Scientist: The target is an archaeal TATA-box-binding protein: MAKSQSHDSALGKHIVLHPTYRVVNMVASADLSLELDLYGLARLSYDVDYEPEQFPGAILKIHEPKSALLLFKNGKIICTGARTEADVKRSIDQAIDLIKKYKKQQGKAK

The starting minibinder is: MLKIRYFYTEAPPAEGLRGMILEALKANLQPYGVPEEEKERIMEKMEEYLEDPKNFKKAGLYLEEVIEELEKREQQ

Co-folded model of the target and the binder:
């Protein structure tokens, strides 16, 4: 005697979440609304690569979290390689800290 | 006070400057107001620049131009 199965699947059926393994990547853009001295930032930090004959922006490497920032003279920035909004914010904060450090050094009396 | 626009993607993280430029352009083209035919022209022009590293300077200038134009449309 075969065991039959009956159920009410047509009514109230809820989607069983199937785990999907996906690599999530984020790109973010922001506007610092200030002019950036990309040459000055590159002189201050080895993590800033600025070769204006090859690309008009600077590339700031962020080690933790791992990400990269494109920095433009007009203050626009683009963050790539972050996985979460929190990591984007942490990456941009590091860029802001570097910019503040540069401006602080410029503002000191000679 | 800083406003950040986030763009999610399932594509793997970009490798190198070429990939970062292309990824940035794709992300900034997501706003609803860009007709698909215009997106295709913008992408085609960028990909043409990116075929030759000598044109990465032009690619970067074009990226800035596109971003600024899209921001103008959004603000009126």
């Amino acid at each position: 005697m075969a065991k039959s199965q009956s159920h009410d699947s047509a009514l109230g059926k809820h989607i069983v979440l199937h785990p999907t393994y996906r690599v999530v990547n984020m790109v973010a853009s922001a506007d610092l609304s200030l002019e950036l001295d990309l040459y000055g930032l590159a002189r201050l930090s080895y993590d800033v690569d600025y070769e204006p004959e090859q690309f008009p922006g600077a590339i700031l490497k962020i080690h933790e979290p791992k990400s990269a920032l494109l920095l433009f003279k007009n203050g626009k920035i683009i963050c790539t390689g972050a996985r979460t909004e929190a990591d984007v914010k942490r990456s941009i904060d590091q860029a802001i800290d570097l910019i503040k450090k540069y401006k602080k050094q410029q503002g000191k009396a000679k | 006070m800083l406003k950040i626009r986030y763009f999610y993607t399932e594509a793997p993280p970009a490798e190198g400057l070429r990939g970062m430029i292309l990824e940035a352009l794709k992300a900034n083209l997501q706003p609803y107001g860009v007709p698909e035919e215009e997106k295709e022209r913008i992408m085609e022009k960028m990909e043409e620049y990116l075929e030759d590293p000598k044109n990465f300077k032009k690619a970067g200038l074009y990226l800035e131009e596109v971003i600024e134009e899209l921001e103008k449309r959004e603000q009126q």

Every structure and binding outcome here comes from computation rather than measurement.

Would the binder substitutions L2N/N28W/K57S hurt how it sticks to the target?

Colleague: Yes, they're predicted to hurt badly. N2 gives up leucine's packing against target A30 and L32, and S57 loses the salt bridge to target E53. New packing, including W28 against target S29 and I78, apparently can't compensate.

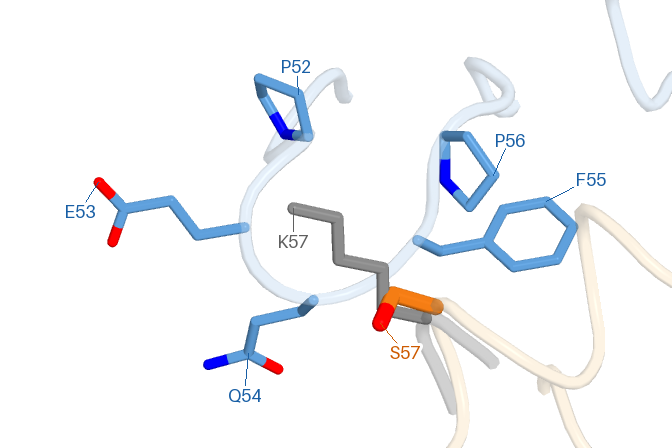
K57S beside target E53 and Q54, with the old side chain gray, the new one orange and target residues blue. Here and below, any dashes link polar atoms that lie close in one sampled model; a bond that most other predictions lack is treated as absent in the text.

Scientist: Suppose someone swaps in P13E/K39A/K57E. Is that an upgrade?

Colleague: No, a large predicted downgrade, with no reliable placement of the binder. Glutamate at 57 may repel target E53, lysine's former partner, but P13, which rests against target N25, changes too.

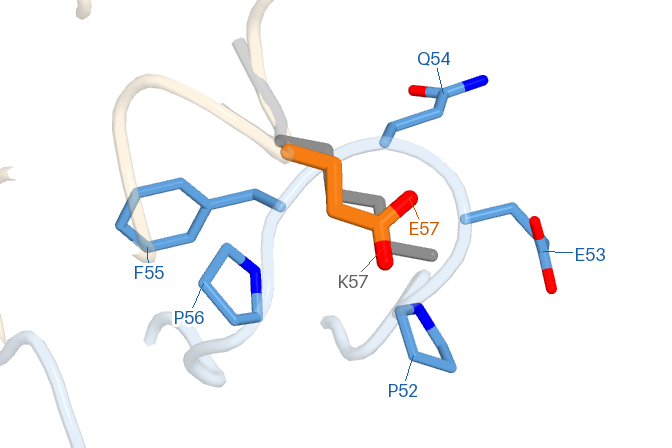
K57E laid onto the earlier design's pose, near target E53 and Q54.

Scientist: Is K3Q/P13S/I21S expected to increase affinity?

Colleague: No; a steep decrease is expected, and the binding mode becomes uncertain. In the baseline, P13 meets target N25 and I21 meets target F55. Small, polar serines plausibly replace that packing poorly.

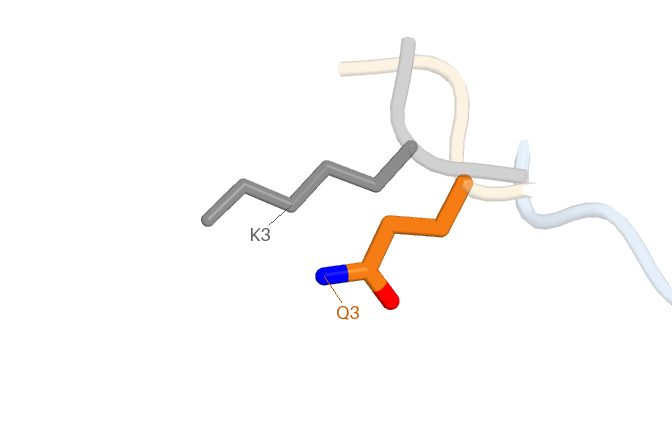
K3Q, with no target residue close enough to draw.

Scientist: Would F7G/T9L/E23D hurt binding?

Colleague: No, it's predicted to help, and this becomes the baseline. G7 and L9 keep their backbone hydrogen bonds to target V27 and N25, while D23 still bonds to that N25. Positions 7 and 23 stop packing against target V27, and binder P13 gains target G81. Strand pairing evidently survives without phenylalanine, though these contacts don't clearly explain the gain.

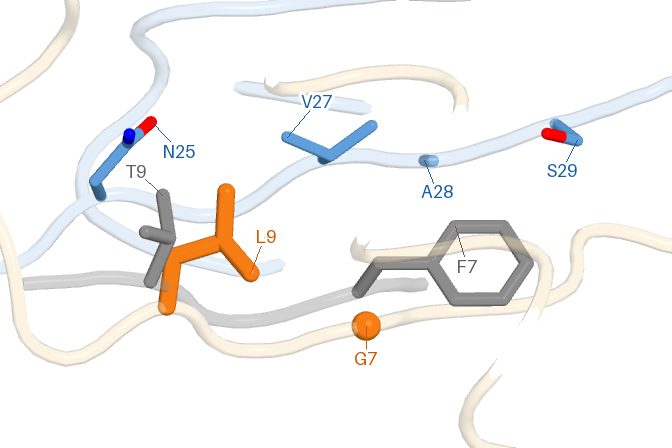
F7G and T9L alongside target N25 and V27.

Scientist: Would swapping in P12H/P13H/E64W be an upgrade?

Colleague: No, a major downgrade in the prediction. W64 reaches more target surface, adding K76 and I78, but H13 loses target N25 and G81. Binder L61 also leaves target P56, and binder E71 loses its salt bridge to target K76. The added bulk may displace its neighbours.

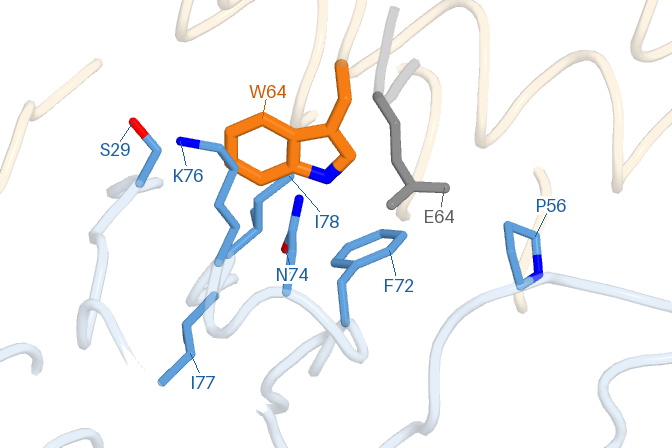
E64W among target F72, K76 and I78.

Scientist: Should we expect higher affinity from K3D/A24V/I67D?

Colleague: No; expect much lower, with no dependable bound arrangement. Binder A24 sits against target I78, and binder I67 grazes it. Valine might crowd that hydrophobic spot, while aspartate would bring a charge beside it.

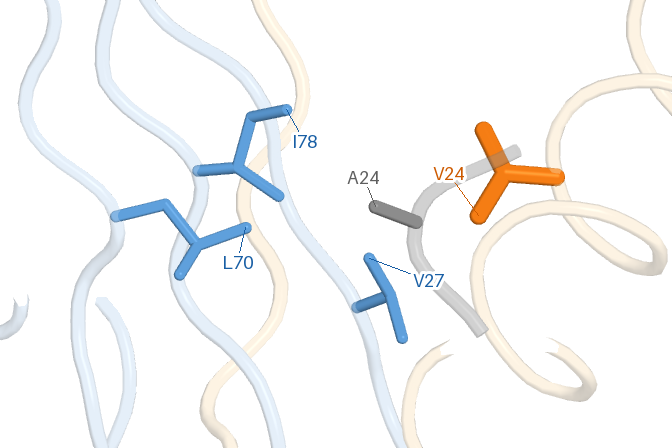
A24V laid onto the earlier design's pose, near target V27, L70 and I78.

Scientist: Would E10Y/D23K/F56W weaken the binder's hold?

Colleague: Yes, severely, according to the prediction, which finds no convincing complex. Replacing D23 may break its hydrogen bond to target N25, although two large aromatics also arrive at previously marginal contacts.

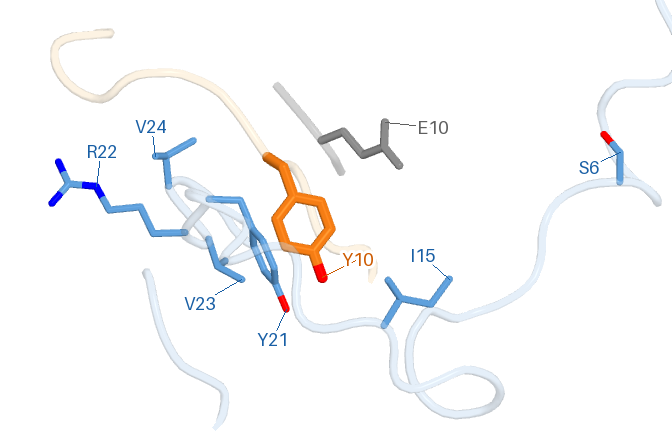
E10Y near target R22 and V23.

Scientist: Suppose we take L2P/L61A/E71K. An upgrade?

Colleague: No, a large computed downgrade. P2 retains target A30 and L32, but A61 scarcely reaches target P56. K71 trades a salt bridge with target K76 for one with target D31, leaving two positive charges close together. Lost packing and repulsion could both contribute.

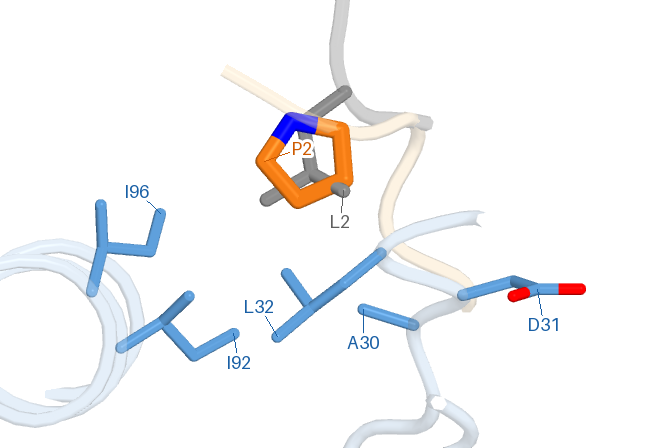
L2P beside target A30 and L32.

Scientist: Is K3L/D23Y/L61I expected to raise affinity?

Colleague: No; a sharp drop is expected, without a trustworthy pose. Tyrosine may not fit where D23 bonds to target N25, and isoleucine's branching may suit target P56 less well than leucine's.

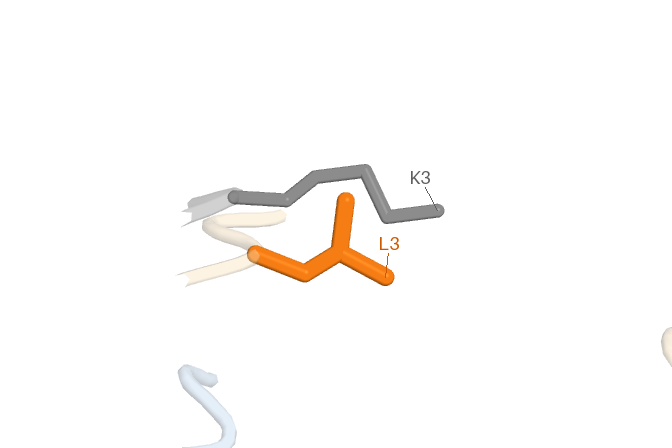
K3L, with no target residue within drawing range.

Scientist: Would E10D/F56V/I67M hurt?

Colleague: Yes, it's predicted to hurt. M67 gains packing against target I78, but binder M20 loses target L70. Positions 10 and 56 remain peripheral, so the cause is unclear.

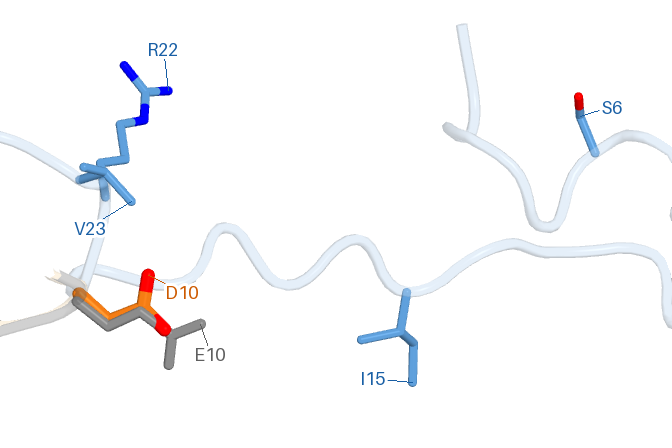
E10D near target R22 and V23.

Scientist: Would L17K/A27L/L63I be an upgrade?

Colleague: No, a heavy predicted downgrade, leaving the binder's placement unresolved. L17 normally lies against target F55 and I59, hydrophobic surroundings that probably disfavor lysine. Leucine at 27 could also crowd target V27.

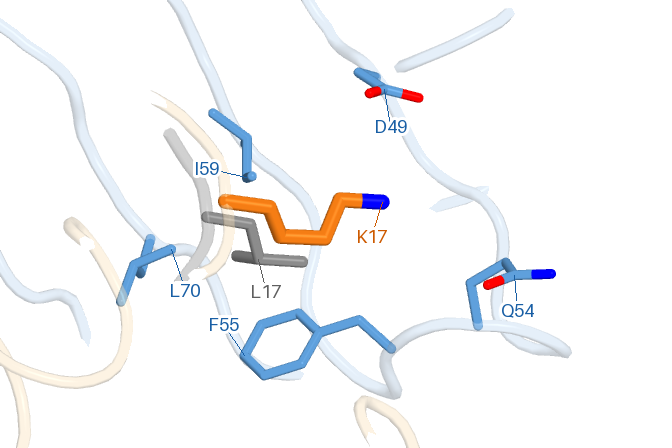
L17K near target F55, I59 and L70.

Scientist: Is an affinity increase expected from E10P/M20I/K57V?

Colleague: No; a decrease is expected. V57 packs against target E53 and Q54, keeping its backbone bond to the latter. However, I20 loses target I59, perhaps because it lacks methionine's reach, and P10 makes no lasting contact.

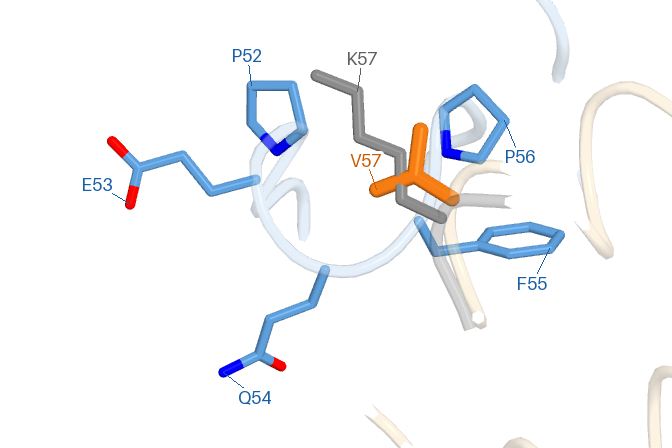
K57V beside target E53 and Q54.

Scientist: Would E10P/P13E/K57F hurt how it sticks?

Colleague: Yes, modelled binding weakens. F57 spreads across target P52, Q54, F55 and P56, but E13 loses proline's contacts with target N25 and G81. That loss may outweigh the extra packing, though this candidate doesn't isolate it.

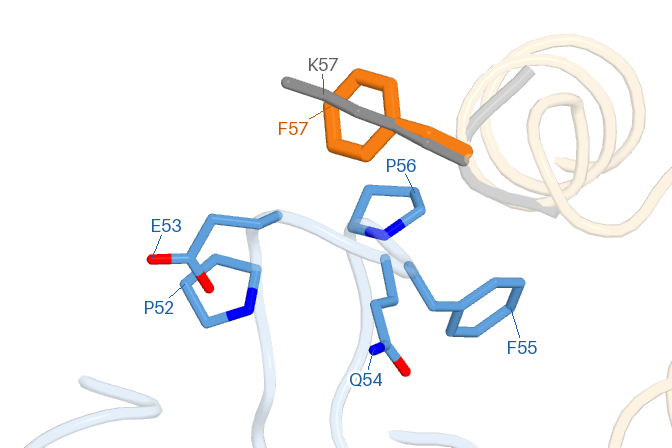
K57F with target P52, Q54, F55 and P56.

Scientist: Suppose someone swaps in Y6M/A27G/E64L. Is that an upgrade?

Colleague: Yes, a predicted upgrade, and the new baseline. M6 keeps target M26, E85 and V88, exchanging A28 for K89, while G27 largely withdraws from target V27. L64 meets target F72 and K76, and binder L63 and I67 settle against target I78. Leucine plausibly suits this largely nonpolar patch better than glutamate, but no substitution can take sole credit.

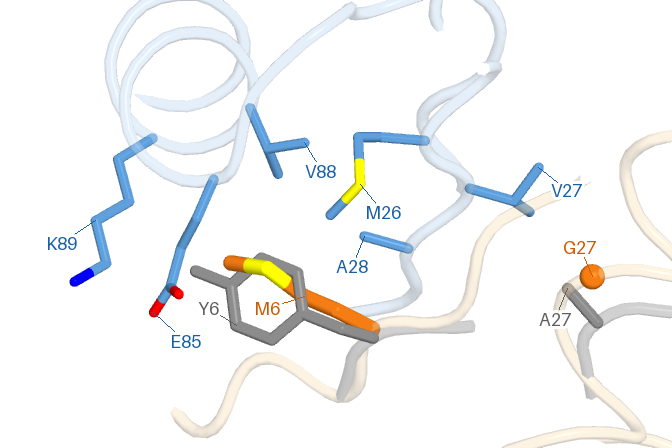
Y6M and A27G with target M26, V27, V88 and K89.

Scientist: Is I4Y/M6K/L64N expected to increase affinity?

Colleague: No; a large decrease is expected. Y4 hydrogen-bonds to target E85 and K6 forms a salt bridge with it. Yet position 4 loses target I92, position 6 loses target V88 and K89, and both N64 and I67 lose target K76. The polar bonds seem a poor exchange for that packing.

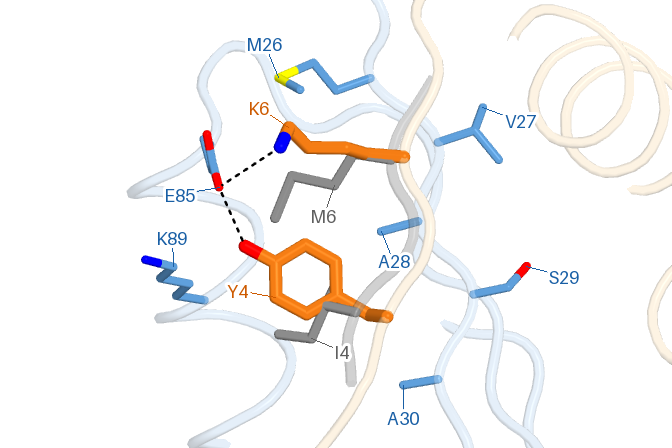
I4Y and M6K near target M26, A28, E85 and K89.

Scientist: Would L9G/E10P/G27A hurt binding?

Colleague: Yes, it's predicted to. G9 keeps its backbone bond but loses leucine's packing against target N25 and V27. That side chain may matter, since the candidate falls behind even as A27 regains target V27 and P10 adds a backbone hydrogen bond to target N25.

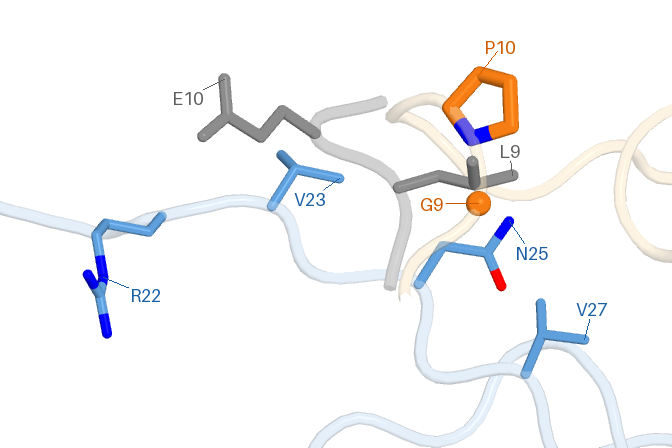
L9G and E10P alongside target V23, N25 and V27.

Scientist: Would swapping in R5H/E10R/G60L be an upgrade?

Colleague: No, a large predicted downgrade. H5 keeps its backbone bond to target S29, and L60 contacts target F55, P56 and F72. But binder I21, K57 and I67 lose target F55, Q54 and K76, respectively, suggesting that leucine wedges the surfaces apart.

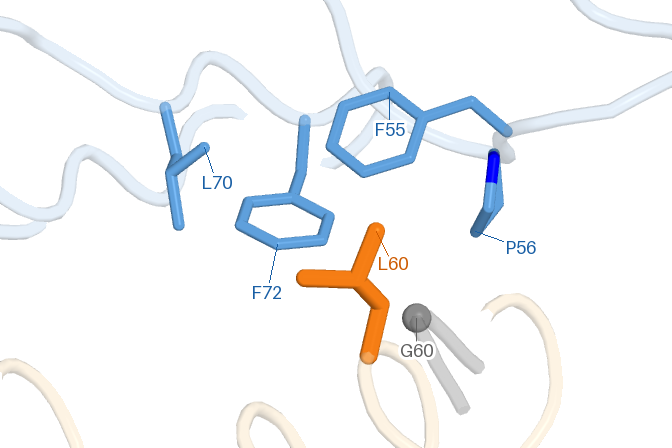
G60L among target F55, P56 and F72.

Scientist: Which design comes out best overall?

Colleague: The one carrying F7G/T9L/E23D and Y6M/A27G/E64L. Its modelled interface is confident, and it's predicted to bind far better than the start: MLKIRMGYLEAPPAEGLRGMILDALKGNLQPYGVPEEEKERIMEKMEEYLEDPKNFKKAGLYLLEVIEELEKREQQ

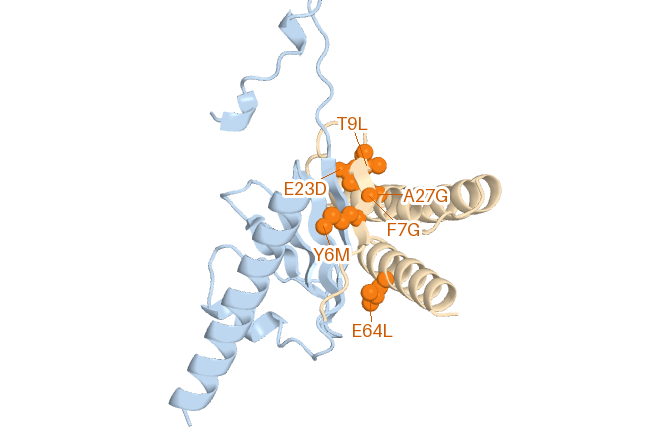
The whole final complex, with the target pale blue, the binder pale orange and side chains that differ from the start as orange spheres.

Scientist: What does this target want from a binder?

Colleague: The predictions favor a strand whose positions 5, 7 and 9 pair through the backbone with target S29, V27 and N25. Glycine suffices at 7, but nearby side chains supply packing: L2 against target A30 and L32, I4 against target I92, M6 and Y8 against target M26, and L9 and P13 against target N25.

On the helices, they favor hydrophobic contacts: L17 and I21 with target F55, M20 with target I59, L61 with target P56, and L63, L64 and I67 across target F72, K76 and I78. Polar links complete the interface, including D23 to target N25, the K57 backbone to target Q54, and E71 to target K76.

They disfavor candidates that put polar residues at those hydrophobic sites, replace P13, add bulk at 23, 24 or 60, or reverse the charge at 57 or 71. Because the substitutions come in groups, each individual preference remains an inference.